# Editing a minibinder against a bacterial acetyltransferase

The target is a bacterial acetyltransferase: MRNAIKYLLKTVRGYPTNFVHKTAILEKKELITIRQNAEVQEYVIIRTFENPVSIGEFTQINPFTVIYGGSGVSIGNNVMIAPHCMIAAGDHNYKQTERPMRFAGSISKGPVIIEDNVWIGANCTITSGVRIGKDAVVAANSVVTKDVNPYEIVGGVPAKLIGDRKIKKT

The starting binder is a 66-residue miniprotein: MVKVDFEESAELMEKTKNRELKALMSWVLLVVRSGEFKEISEEEREEIKRFAMLLYLRAKRELYRQ

Folding the sequences together gives this model.
């Protein structure tokens, strides 16, 4: 039994502390931090540029979600991102009209920040500069273009306030 | 600190079809149910508990696809 524990500890120390599915694509891994017990599922794409993408402990990134790092993406602990979401922390420079947009570089309203214990429903888009406060919910099929306060429930295109989790039955 | 329900982990392990995952889960359960588990350091116990949670989450995902 003592030897079994020693060998188990050796195995544990060599084992990855998180789960990243083999089909996931993580570009510029040196800029990507995935913390303990986080899960990055099938066909997730994380593309960083010059700014980091971080994924907190126990956070689950479900299949087919795409994260474009742009000006940076910070995802907290215990976040659930349902399948087929787009997190876009940057844009093409559409504010100029002298060059084709594919050649005009990038702009951003700032990083995307998703705080702890947020639930983002399936097929959502989160745009640059948005902060989603802790314990918030984004209903499925939403486009979030403005900050979401803690505990708020938002939905729609563009997402609007539709509820608040702090109303509890005692 | 990681909280692990080892009875729930044992139930999930019995349903697990992935042979490698099942073997790792079984090994962890053997260790945590042994008398020697109390004799190792708290840091070592926490390492094993974190690993158990990682295995549990992977097994749950593979079995229930959620």

None of these binders has been made or tested, so every structure and outcome here is computed.

## 1. V28F, E36L and L57T

Should V28F, E36L and L57T be made, recognition of the target is predicted to deteriorate. In the parent sequence (the best design so far), V28 rests against target L8, E36 lies against target M1, and L57 grazes target N37, E39 and F58. The model cannot place the edited binder reliably, so there are no new contacts to compare and no single edit to blame.

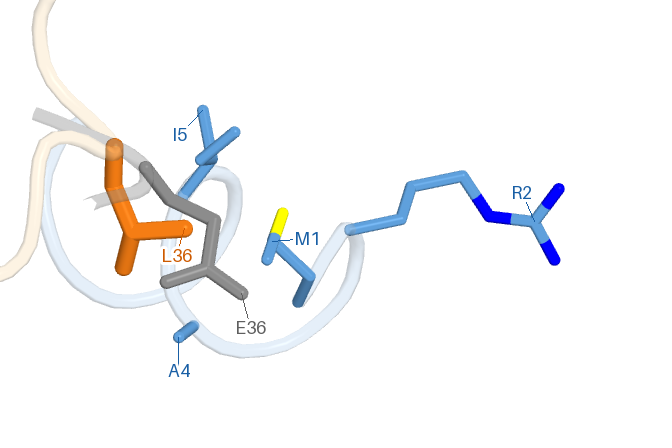
E36L near target M1, R2, A4 and I5, with the old side chain in gray, the new one in orange and target residues in blue. Here and below, any dashes link polar atoms that lie close in one sampled model; the text follows the consensus of the predictions, so the two can differ.

## 2. W27L, E39K and L54R

Per the model, binding after W27L, E39K and L54R moves upward from the parent sequence. On binder helix 4, L54 lay against target Y15, T17 and N18. Arginine stays against Y15 and T17 and adds hydrogen bonds to the T17 backbone, Q36 and N37. A long chain with a polar tip seems well suited to this loop surface.

On helix 2, leucine keeps target Y7 and L8 but gives up tryptophan's contact with T11 and its hydrogen bond to the A4 backbone. The binder's E39K removes a salt bridge to target R2. The credit cannot be divided yet, and all three edits carry forward.

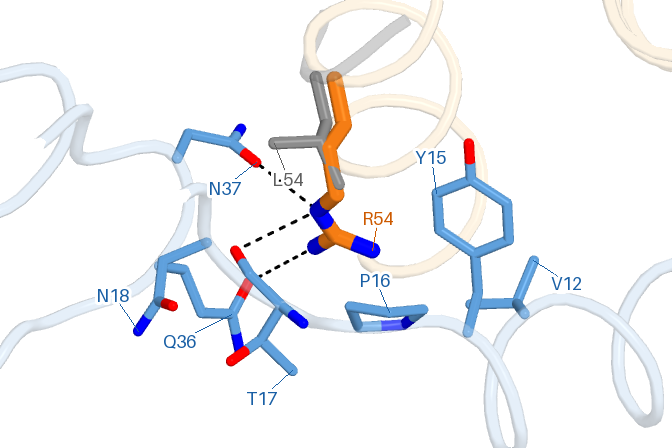
L54R among target Y15, T17, N18, Q36 and N37.

## 3. F51M, R54M and L57E

In this model, F51M, R54M and L57E appear to leave the binder much worse at binding the target. The F51 ring on helix 4 sat against target L8, V12 and Y15, whereas methionine shifts toward L9, V12 and R13. M54 touches target Q36 and N37 but cannot replace arginine's side-chain hydrogen bonds, and position 57 trades target E39 for F58. The binder's R58 also loses its hydrogen bond to target Y15. Any of the edits could contribute.

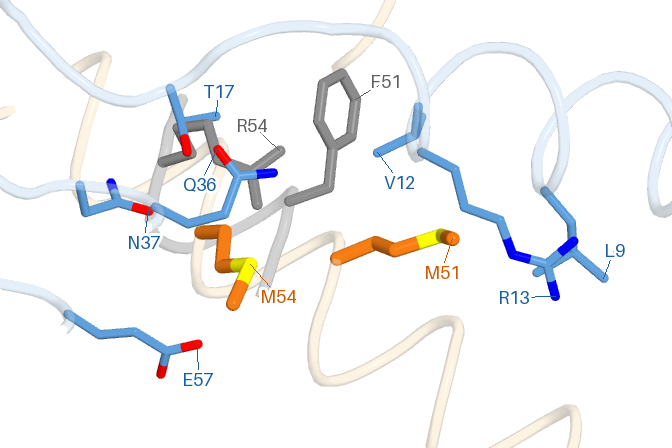
R54M and F51M with target L9, V12, R13, T17, Q36 and N37.

## 4. R54S

Scored alone, R54S is predicted to be strongly detrimental. Serine still hydrogen-bonds to target N37, but it loses Y15, T17 and Q36. Polarity alone is evidently not enough here: arginine's reach is probably what lets it lie along one target loop while bonding to another.

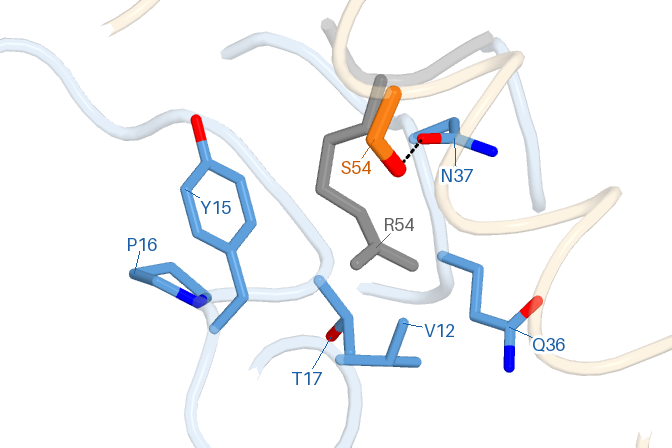
R54S beside target Y15, T17, Q36 and N37.

## 5. S34D, M53L and R54Q

As long as S34D, M53L and R54Q are included, the binder is expected to underperform the parent sequence. Position 34 still touches target M1, and position 53 still touches target F58. Glutamine at 54 hydrogen-bonds to the backbone of target P16 and T17 but lets go of Y15, Q36 and N37, while binder R50 loses its salt bridge to target E57. The shorter, uncharged residue at 54 is the likeliest cause, though it is not isolated.

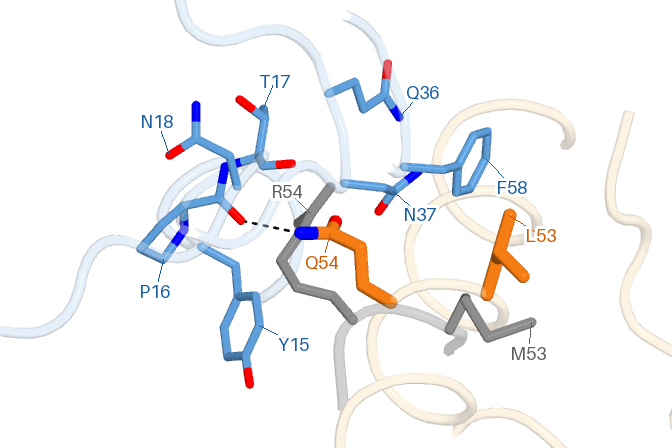
R54Q and M53L with target Y15, P16, T17, Q36, N37 and F58.

## 6. F51T

The binder is altered by F51T, and its modelled grip on the target is greatly loosened. With the ring that covered target L8, V12 and Y15 gone, the model finds no dependable way to seat the binder. Threonine is small and partly polar, so it probably leaves this hydrophobic patch unfilled.

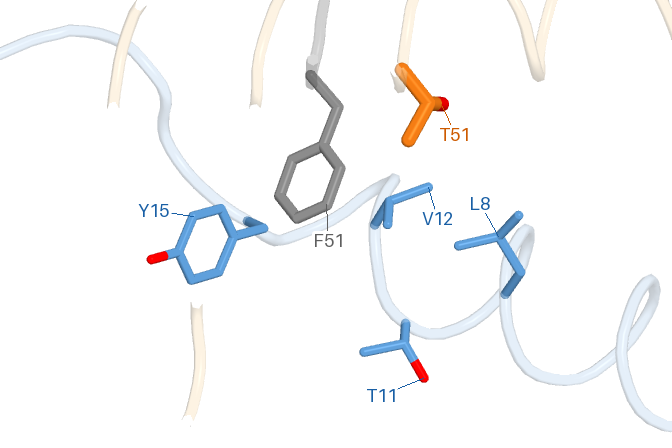
F51T facing target L8, T11, V12 and Y15.

## 7. V28A

Should V28A be made, predicted recognition of the target continues essentially unaltered. Valine on helix 2 leans on target L8, which alanine only brushes. Binder L27, V31, I48 and F51 also surround L8, which may make this contact dispensable. The parent sequence keeps valine.

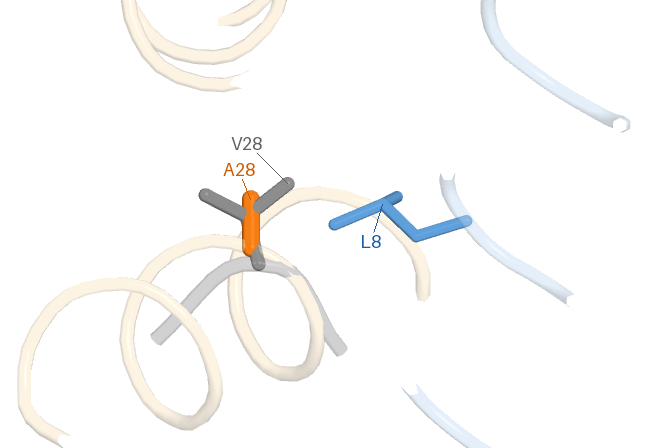
V28A next to target L8.

## 8. Y64A

Per the model, binding after Y64A moves upward. Neither tyrosine nor alanine holds a lasting contact with the target from this spot near the end of helix 4, so the contacts do not explain the gain. Alanine favors helices and might steady this one, but that is a guess. Y64A joins the parent sequence.

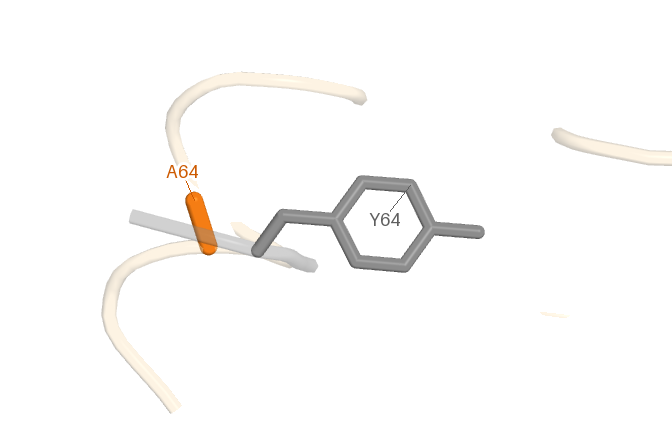
Y64A, with no target residue close enough to be drawn.

## 9. L27F and E44M

In this model, L27F and E44M appear to leave the binder better at binding the target. Phenylalanine keeps target Y7 and L8 and adds A4, although binder V31 loses A4 and binder L30 loses target M1. At position 44 on helix 4, both side chains touch target L9, but methionine offers that leucine a greasy partner in place of a charged one. Both edits carry forward.

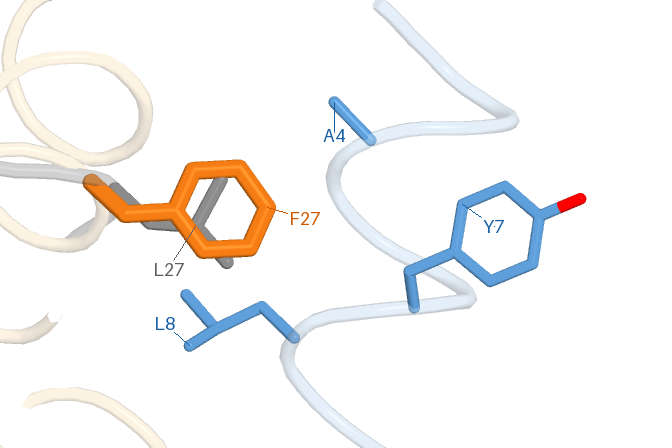
L27F against target A4, Y7 and L8.

## 10. F27L

Scored by itself, F27L is predicted to be inconsequential. Leucine gives up target A4, while binder V31 recovers it and binder L30 returns to target M1, so the two arrangements look like an even trade. Because this candidate keeps M44 and holds its ground, E44M probably supplied most of the previous gain. F27 stays.

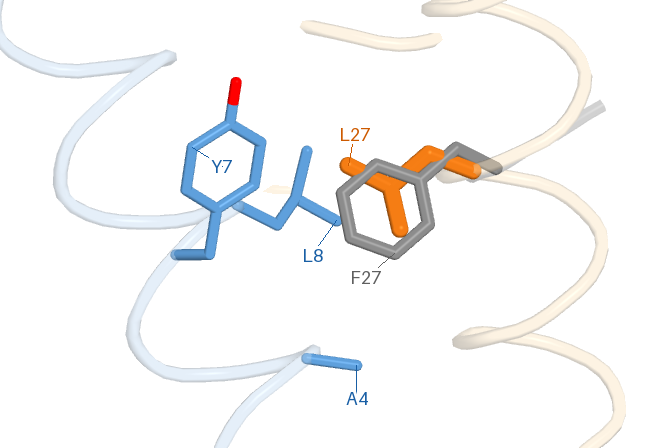
F27L against target A4, Y7 and L8.

## 11. F27W

As long as F27W is included, the binder is expected to fall far short of the parent sequence. Tryptophan keeps target Y7 and L8 but exchanges A4 for T11. Helix 4 loses contacts too: binder E47 with target R13, R50 with N37, and R54 with Y15. The larger ring may nudge the whole binder out of position, which suggests that removing it helped candidate 2.

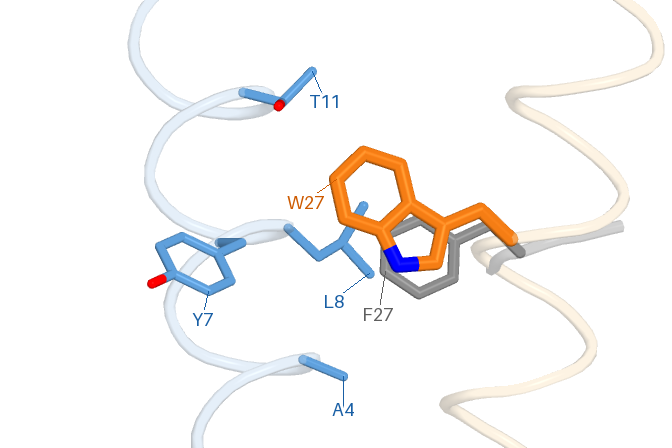
F27W with target A4, Y7, L8 and T11.

## 12. E36D

The binder is altered by E36D, and its predicted grip is kept about as it was. Glutamate on helix 3 touches target M1 and forms a salt bridge with R2. The shorter aspartate keeps M1 and hydrogen-bonds to the R2 backbone instead, apparently an adequate substitute. The parent sequence retains E36.

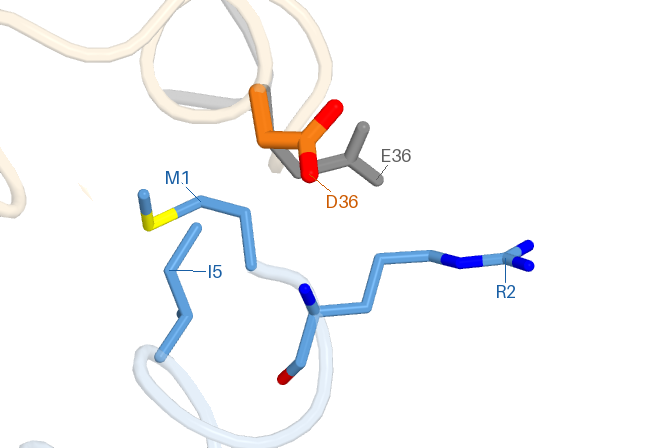
E36D near target M1, R2 and I5.

## 13. F27L, L57N and E62K

Should F27L, L57N and E62K be made, recognition of the target is predicted to deteriorate sharply. Leucine at 27 again drops target A4, which was harmless alone. Asparagine at 57 replaces leucine's glancing contacts with a hydrogen bond to target E39, and position 62 stays clear of the target either way. Meanwhile binder E47, R50 and R54 lose contacts with target R13, Q36 and Y15, respectively. Suspicion falls on L57N, E62K or both.

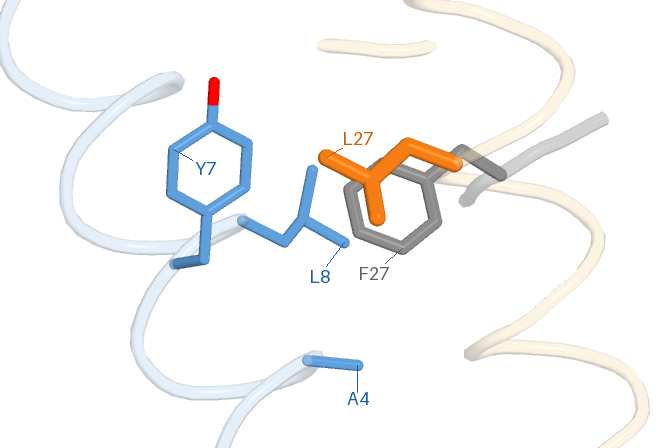
F27L beside target A4, Y7 and L8.

## 14. E14R and E36D

Per the model, binding after E14R and E36D moves steeply downward. Position 14 on helix 1 has no lasting target contact before or after. D36 keeps target M1 but this time forms no bond to R2, and helix 4 loses contacts with target R13, N37 and Y15. Since E36D was neutral alone, E14R or the pairing is implicated. The charge reversal might disturb the binder's own fold, but the contacts cannot show that.

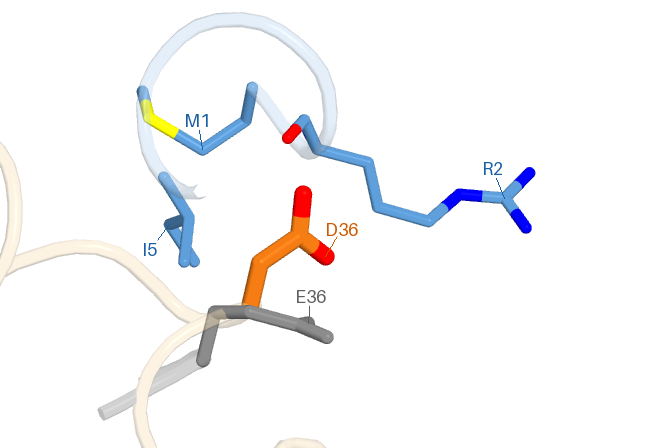
E36D with target M1, R2 and I5.

## 15. F27L and L57N

In this model, F27L and L57N appear to leave the binder worse at binding the target. L27 keeps target Y7 and L8, and N57 hydrogen-bonds to target E39, yet the helix 4 contacts lost in candidate 13 disappear again. With F27L neutral alone, L57N is the likely culprit: its new bond seems not to repay those losses. The drop is smaller than in candidate 13, suggesting that E62K added a cost there.

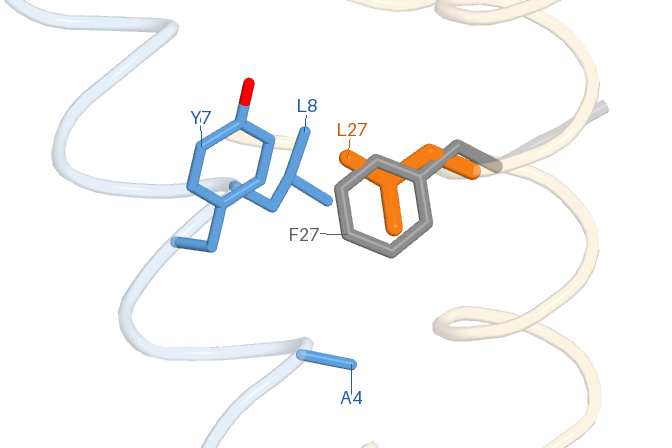
F27L near target A4, Y7 and L8.

## 16. E36D, M44E and L57N

Scored together, E36D, M44E and L57N are predicted to be strongly detrimental. D36 loses the salt bridge to target R2, E44 puts a charge back beside target L9, and N57 finds no lasting partner. Binder V2 also slips off target F58, and binder R50 loses its hydrogen bond to target Q36. The result fits a preference for hydrophobic residues at 44 and 57, without separating their effects.

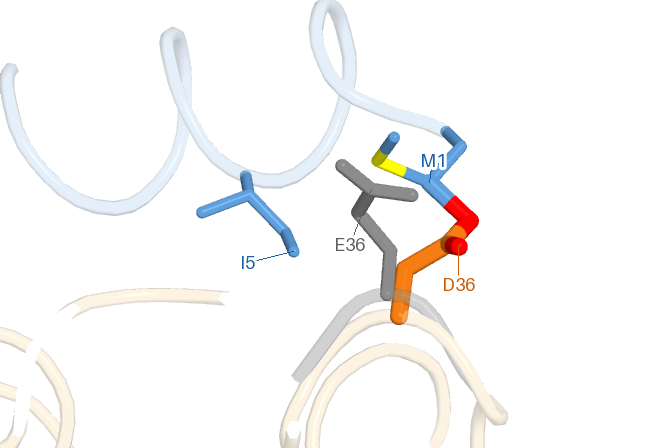
E36D near target M1 and I5, with the old binder laid onto the new pose.

## 17. K15R, M44E and L57N

As long as K15R, M44E and L57N are included, the binder is expected to trail the parent sequence badly. Binder position 15 stays out of the interface, E44 still touches target L9, and N57 bonds to target E39. Helix 4 again loses contacts with target R13, Q36 and Y15. Both candidates pairing M44E with L57N fall further than candidate 15, consistent with methionine mattering, though each carries another edit.

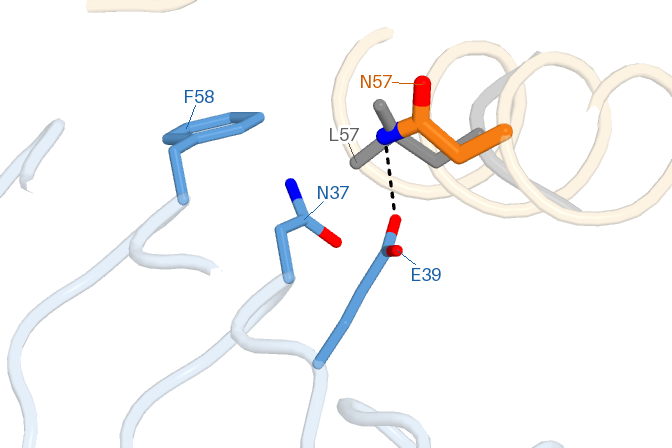
L57N with target N37, E39 and F58.

## 18. L57N and R65K

The binder is altered by L57N and R65K, and its modelled grip is loosened. N57 again bonds to target E39, while lysine at 65 fails to keep arginine's salt bridge with target E42. Binder R50 loses its hydrogen bond to target Q36, and R54 loses its Y15 contact and its bond to the T17 backbone. The drop resembles candidate 15, so L57N could account for much of it.

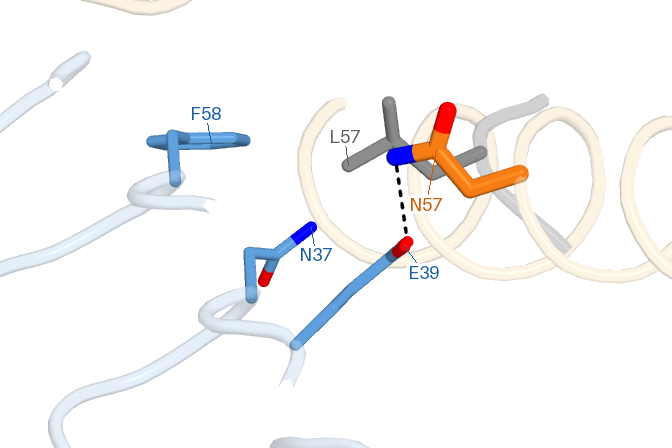
L57N beside target N37, E39 and F58.

## The final design

The best design is candidate 9: MVKVDFEESAELMEKTKNRELKALMSFVLLVVRSGEFKKISEEMREEIKRFAMRLYLRAKRELARQ

It differs from the start by W27F, E39K, E44M, L54R and Y64A. It is predicted to bind far better, and the model is confident about its interface.

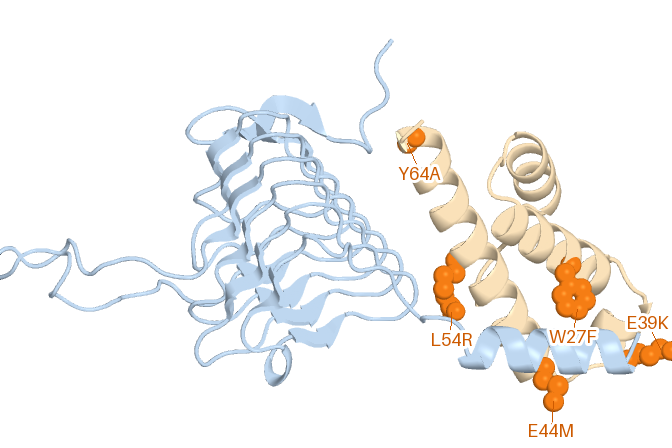
The final complex, with the target in pale blue, the binder in pale orange and the changed side chains as orange spheres.

## What this target wants

The predictions favor a hydrophobic cover for the target's N-terminal helix. The binder supplies F51 over target L8, V12 and Y15, methionine at 44 against L9, and phenylalanine or leucine at 27 against Y7 and L8. Binder V31, I40 and I48 complete the patch, and position 28 tolerates alanine.

The target's loops call for long polar side chains. Arginine at 54 is the clearest case, spanning target Y15, T17, Q36 and N37. Binder R50, R58, R61 and R65 add hydrogen bonds and salt bridges, though none was edited alone. Either glutamate or aspartate serves at 36.

The predictions argue against tryptophan at 27, a small polar residue at 51, a shorter residue at 54 and, probably, glutamate at 44. Leucine is the safer choice at 57, where every polar replacement came in a losing candidate, even when it gained a hydrogen bond. Positions outside the interface matter too: the predictions favor alanine over tyrosine at 64, and caution against reversing the charge at 14 or 62.